Nanobody variants against an ATPase domain protein

The target is the ATP-binding region ATPase domain protein from Desulfovibrionaceae.

Target sequence: MIRKVFETISLPGDSRRLAKDVVEYLGGHLSDPDALHDLDIILTEACANVCRHAYGGAAGRLQVRLTVNTGRYVELEIVDWGKGFAADARFENPGPDSEGGRGLYIMRMLSSDCQVHRRNGENVVFIHKDIGRARWKS

Starting nanobody, numbered sequentially along the chain: EVQLVESGGGLVQPGGSLTLSCAASGFTVSDSLMAWYRQAPGKKRELVAYIYIDGYRRYMKSVKGRFTISRDNAKNSVYLQMNSLRAEDTAVYYCAAYDFADQMLYWGQGTLVTVSS

Every structure described here, and every gain, loss or lack of change, is a computational estimate rather than a measurement.

The first variant combines L33I in CDR1 with Y98T in CDR3, and is predicted to destabilize the complex. In the starting design, binder L33 rests against target I41 and I106, while binder Y98 hydrogen-bonds to target E45 and touches G103 and I106. The variant has no reliable pose; its two beta-branched side chains may fit that surface poorly. The starting design remains the incumbent, the best design so far and the base for the next edits.

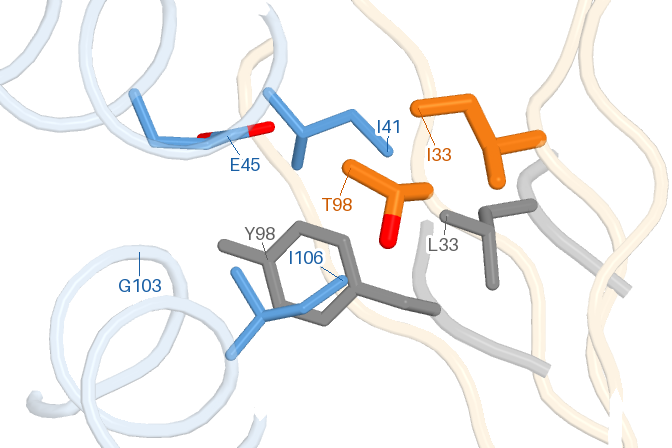
L33I and Y98T near target I41, E45 and I106, with old side chains gray, new ones orange and target residues blue. Here and below, any dashes link polar atoms that lie close in one sampled model; only those that persist from model to model count as bonds in the text.

Q103D and L105F, both in CDR3, have a neutral predicted effect. Binder Q103 hydrogen-bonds to target E45 and N49. Aspartate trades these bonds for a salt bridge to target R52 and a hydrogen bond to the target G103 backbone, but puts its charge near E45. Phenylalanine keeps leucine's contact with target Y105 and adds I106. Gains and costs plausibly cancel, and neither edit is kept.

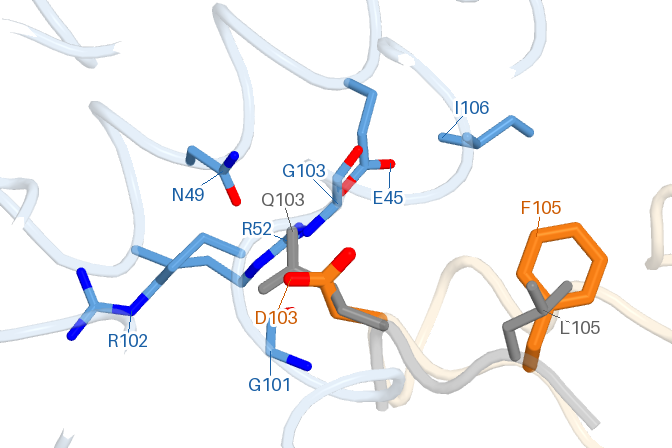
Q103D and L105F with target E45, N49, R52, G103 and I106.

Pairing Y56Q in CDR2 with Q103I is predicted to destabilize the complex greatly. Binder Y56 lies against target P33 and H37 and hydrogen-bonds to both the side chain and backbone of D34. Glutamine lacks its ring, and isoleucine cannot reproduce the side-chain hydrogen bonds of binder Q103. The variant cannot be placed reliably, and either edit could be responsible.

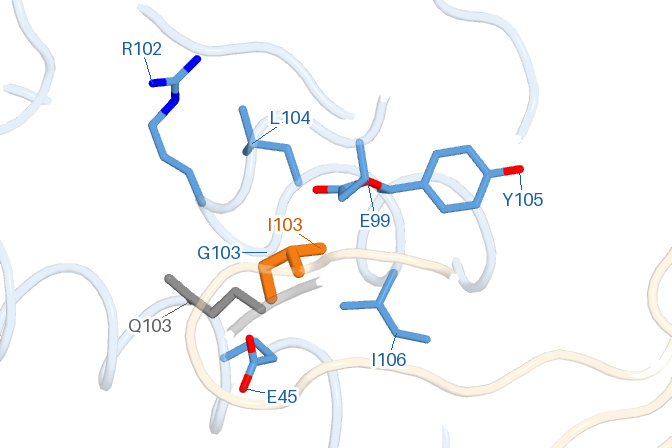
Q103I laid onto the incumbent's pose, near target E45, R102 and G103.

For D54A in CDR2 with F100V in CDR3, the predicted effect is strongly negative. Binder D54 only grazes target H37, whereas binder F100 leans on target E45 and hydrogen-bonds through its backbone to target R52. Losing the large ring is a tempting explanation, but there is no trustworthy pose, and neither edit is tested alone.

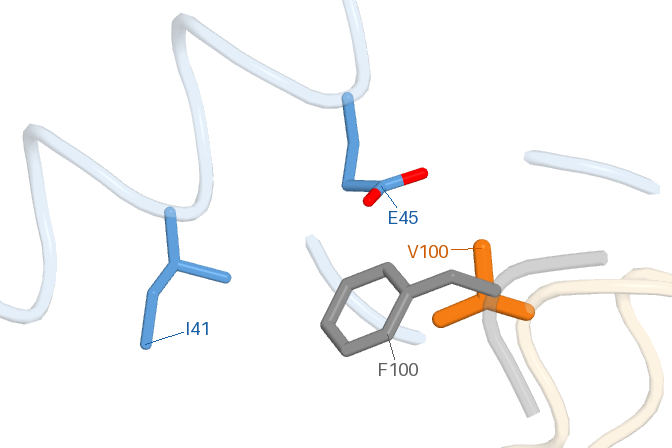
F100V beside target I41 and E45.

The next variant, D54H with Q103H, is predicted to destabilize the complex. Its new contacts are uncertain. Histidine can form hydrogen bonds, but its rigid ring may not reach target E45 and N49 as flexible glutamine does. The other edit removes a negative charge near target H37, which could also matter.

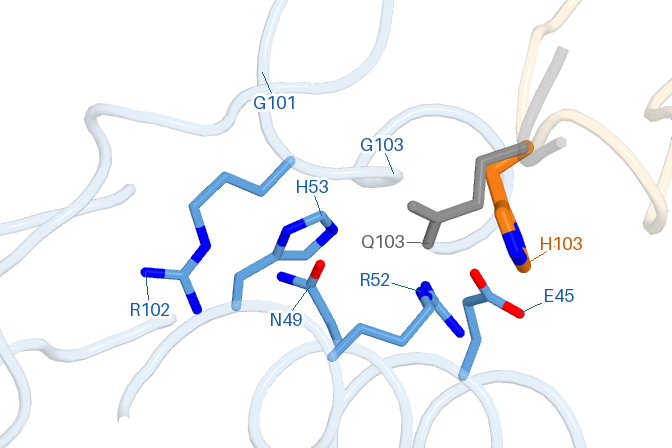
Q103H among target E45, N49, R52 and H53.

D54L together with F100Y has a strongly negative predicted effect. Tyrosine preserves the ring that meets target E45 and adds a hydroxyl, while leucine replaces a charge with hydrocarbon near target H37. No dependable pose emerges, and the old contacts do not explain so large a loss.

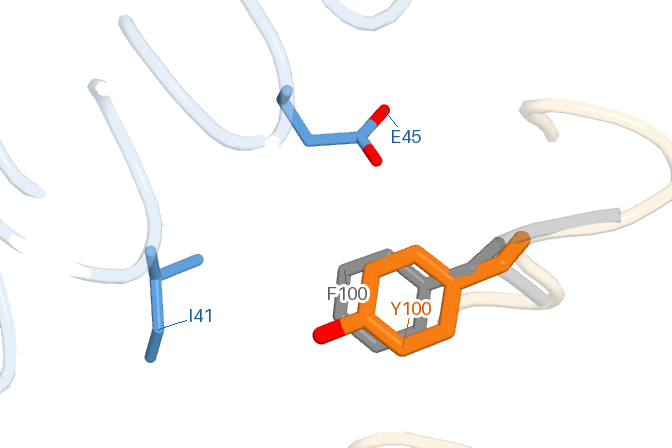
F100Y overlaid on the incumbent's pose, with target I41 and E45.

Y50F in CDR2 and Y98F in CDR3 are together predicted to destabilize the complex severely. Each edit removes only a hydroxyl, but binder Y50 hydrogen-bonds to target D38, and binder Y98 to target E45. The variant's placement is unresolved. Leaving a carboxylate without its partner may be the cost, although the pair does not show which hydroxyl matters more.

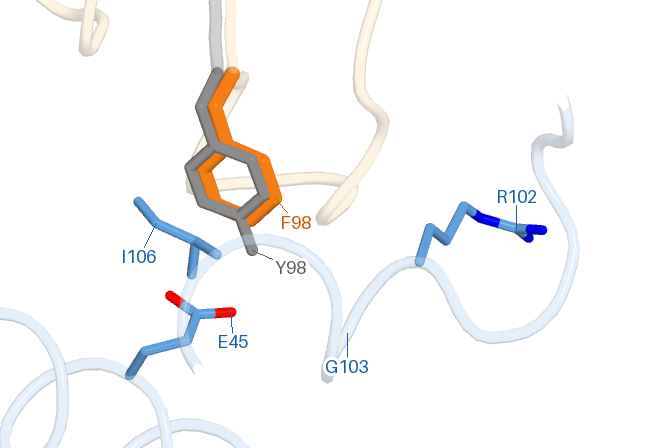
Y98F near target E45, G103 and I106.

L33G, made alone, has a large negative predicted effect. Glycine removes the side chain that covers target I41 and I106, and no convincing pose remains. The likely lesson is that this hydrophobic patch needs covering, though glycine may also loosen CDR1.

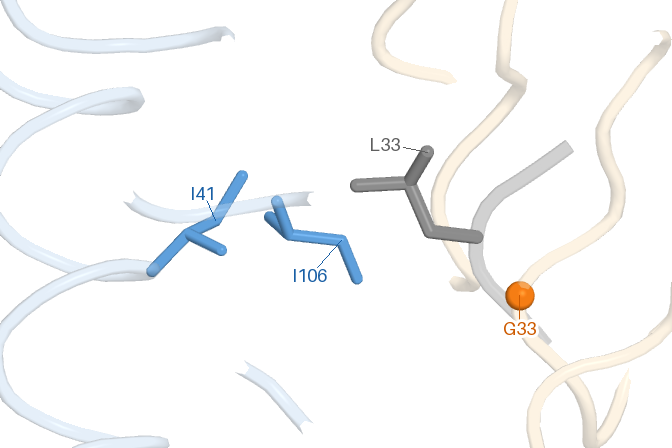
L33G opposite target I41 and I106.

Combining L33F with Y98E is predicted to stabilize the complex. Binder F33 keeps contact with target I106 but loses I41. Binder E98 hydrogen-bonds to the target G103 backbone and touches I106, although it sits near the like charge of target E45. Elsewhere, binder Y37 and Y50 gain contacts with target Y105 and L110 respectively, and binder Q103 loses its bond to target N49. Better hydrophobic packing may outweigh the repulsion, but neither edit can take sole credit. Both pass into the new incumbent.

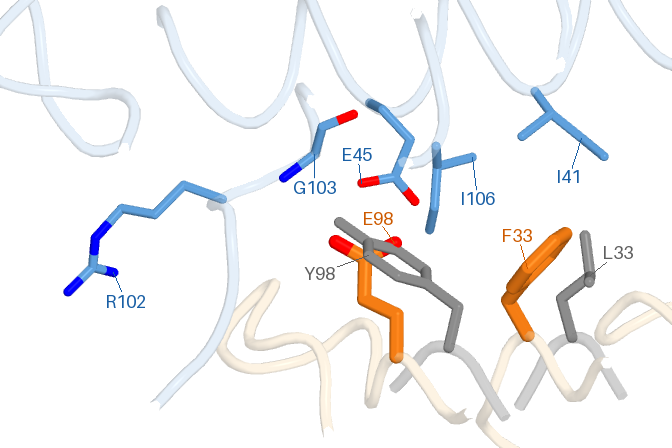
L33F and Y98E with target I41, E45, G103 and I106.

On this background, the CDR3 edits Q103D and M104H are predicted to destabilize the complex sharply. In the incumbent, binder Q103 hydrogen-bonds to target E45, R52 and the R102 backbone, while binder M104 lies along target E99, G100 and R102. The variant has no reliable pose; a shorter acid and a polar ring may together disturb this network.

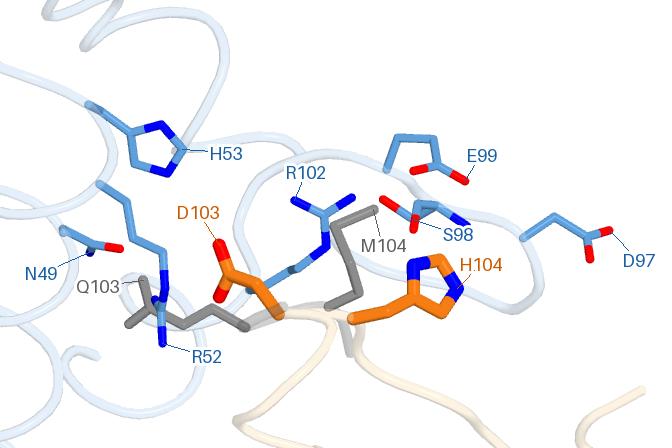
Q103D and M104H near target R52, E99 and R102.

With Y56N and R57H in CDR2, the predicted effect is strongly negative. Binder Y56 hydrogen-bonds to target D34 and rests on H37, whereas binder R57 hardly reaches D34. Asparagine is probably too short to stand in for tyrosine, but the new contacts are unknown and R57H may contribute.

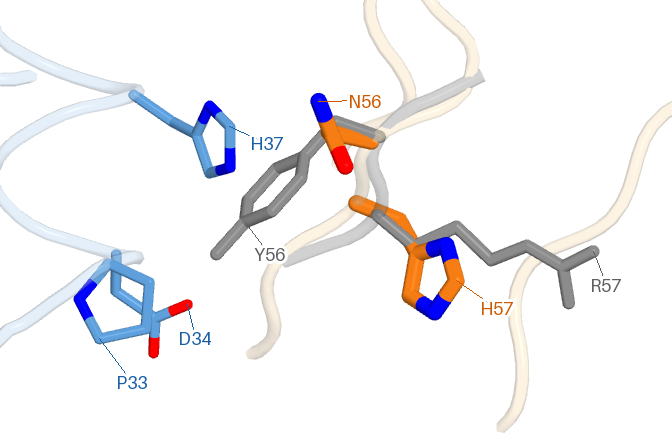
Y56N and R57H beside target P33, D34 and H37.

Q103D paired with M104A is predicted to destabilize the complex. Binder D103 forms a salt bridge with target R52 and a hydrogen bond to target H53, but exchanges glutamine's bonds to target E45 for a nearby like charge. Alanine gives up methionine's packing and only brushes target G101. A new salt bridge apparently does not repay these combined losses.

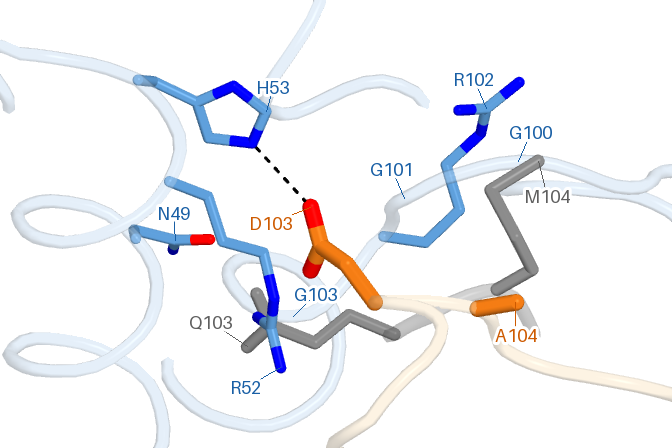
Q103D and M104A with target R52, H53, G101 and R102.

The single edit Q103R has a strongly negative predicted effect. Glutamine fits among target E45, A48, R52 and R102, both donating and accepting hydrogen bonds. Arginine might seem a good partner for E45, but it is longer and would bring positive charge toward two target arginines. Without a dependable pose, crowding and repulsion remain inferences.

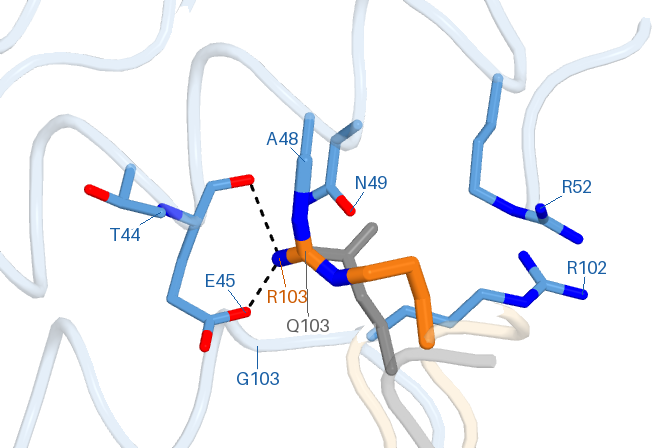
Q103R among target E45, A48, R52 and R102.

E98W with Q103R is predicted to destabilize the complex greatly. Tryptophan removes the like charge near target E45, but also the carboxylate that can bond to the target G103 backbone. The resulting arrangement is uncertain. Because Q103R is already costly alone, this variant says little about tryptophan itself.

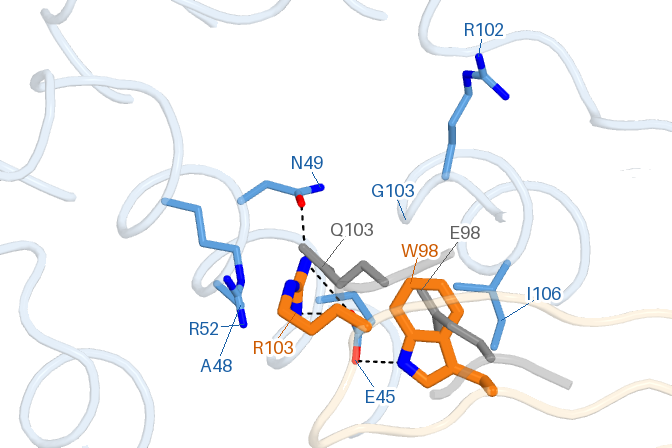
E98W and Q103R near target E45, R52, G103 and I106.

For Y52H in CDR2 with L105W in CDR3, the predicted effect is positive. Binder H52 retains tyrosine's contacts with target H37 and I41 and adds a hydrogen bond to target D40. Where leucine touches target Y105, tryptophan lies against target E45 and I106 and hydrogen-bonds to E45. Each new ring thus offers a polar partner to an acid, and either may help. The pose also shifts: binder Y50 gains a bond to the target D38 backbone, binder Q103 takes over from F100 a backbone bond to target R52, and binder E98 leaves target I106. This variant becomes the incumbent.

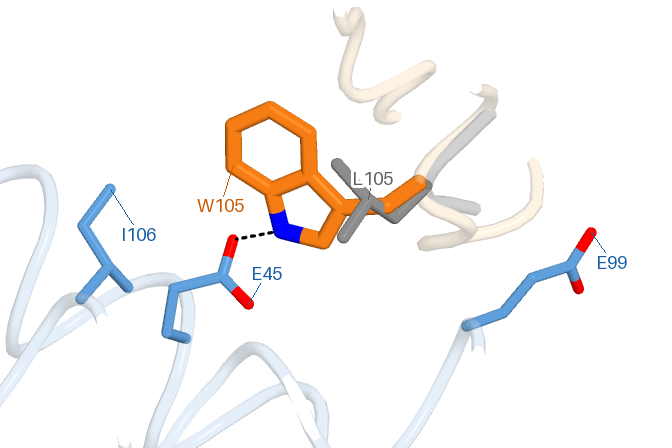
L105W with target E45, E99 and I106, the old binder laid onto the new pose.

By itself, Y56M is predicted to destabilize the complex severely. Binder Y56 still covers target P33, D34 and H37 and hydrogen-bonds to D34. Methionine offers hydrophobic bulk with neither a flat ring nor a hydroxyl, and the variant cannot be placed with confidence. Along with the glutamine and asparagine variants, this suggests that the site favors tyrosine's combination of shape and polarity.

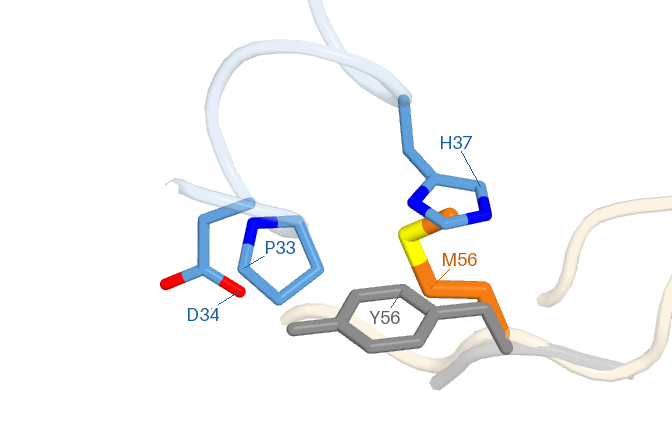
Y56M superimposed on the incumbent's pose, beside target P33, D34 and H37.

R58V in CDR2 with W105D gives a large negative predicted effect. Binder R58 forms salt bridges with target D34 and D38, which valine cannot do. Aspartate removes the ring against target I106 and would face target E45 with a like charge. No reliable pose is found, and both edits plausibly spoil the match to this acidic surface.

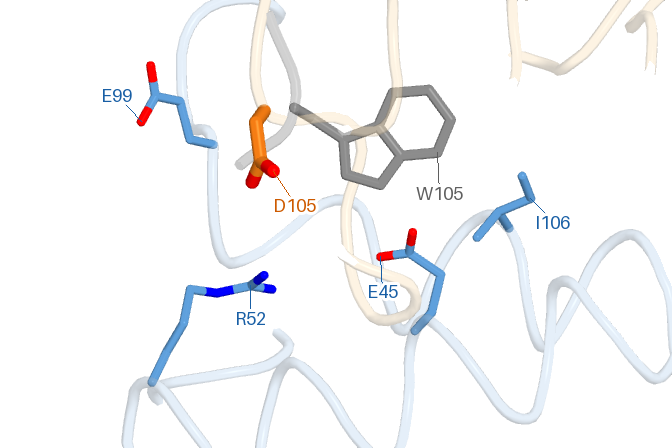
W105D laid onto the incumbent's pose, near target E45, R52 and I106.

E98Y, which restores the starting residue, is predicted to stabilize the complex. In the incumbent, binder E98 sits close to the negative charge of target E45; tyrosine is neutral and rests against target T44. Relief of repulsion and added packing are the likely reasons. This hints that glutamate may have been a passenger alongside L33F, although the pose has changed since then. The edit is kept.

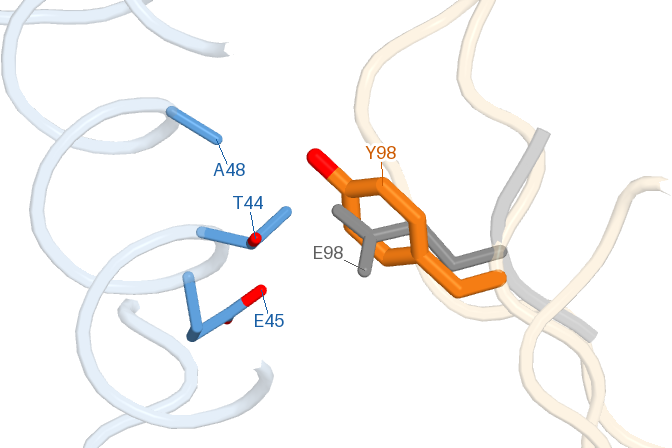
E98Y beside target T44, E45 and A48.

This last incumbent is the best design overall. It differs from the start by L33F, Y52H and L105W, which together are predicted to stabilize the complex greatly, and its interface is modelled with confidence.

Final sequence: EVQLVESGGGLVQPGGSLTLSCAASGFTVSDSFMAWYRQAPGKKRELVAYIHIDGYRRYMKSVKGRFTISRDNAKNSVYLQMNSLRAEDTAVYYCAAYDFADQMWYWGQGTLVTVSS

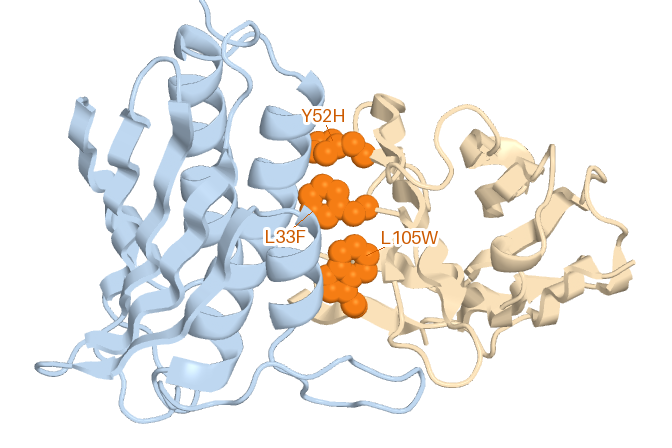
The whole final complex, with the target pale blue, the binder pale orange and side chains that differ from the start as orange spheres.

The predictions favor a binder that covers the target's helices with aromatic rings while giving their acids polar partners. In CDR2, that means Y56 against target D34, Y50 against target D38, H52 against target D40, and a positive R58 bridging target D34 and D38. Of these, Y56 has the most direct support, since the others change only in paired edits. Binder position 33 favors a large hydrophobic side chain, with phenylalanine ending up on target I41 and T44.

In CDR3, the favored residues are tyrosine over glutamate at 98, tryptophan at 105 to meet target E45 and I106, and neutral glutamine at 103, which in the final model hydrogen-bonds to target S15 and, through its backbone, to target R52. The unedited binder framework adds packing, including Y37 on target Y105, L47 on target L110 and W107 on target P96.

On the binder, the predictions most clearly disfavor glycine at 33, methionine at 56 and arginine at 103. Paired edits also argue, less directly, against stripping the hydroxyls from Y50 and Y98, changing D54 and F100 together, or replacing the partners of the target's acids with hydrocarbon or negative charge.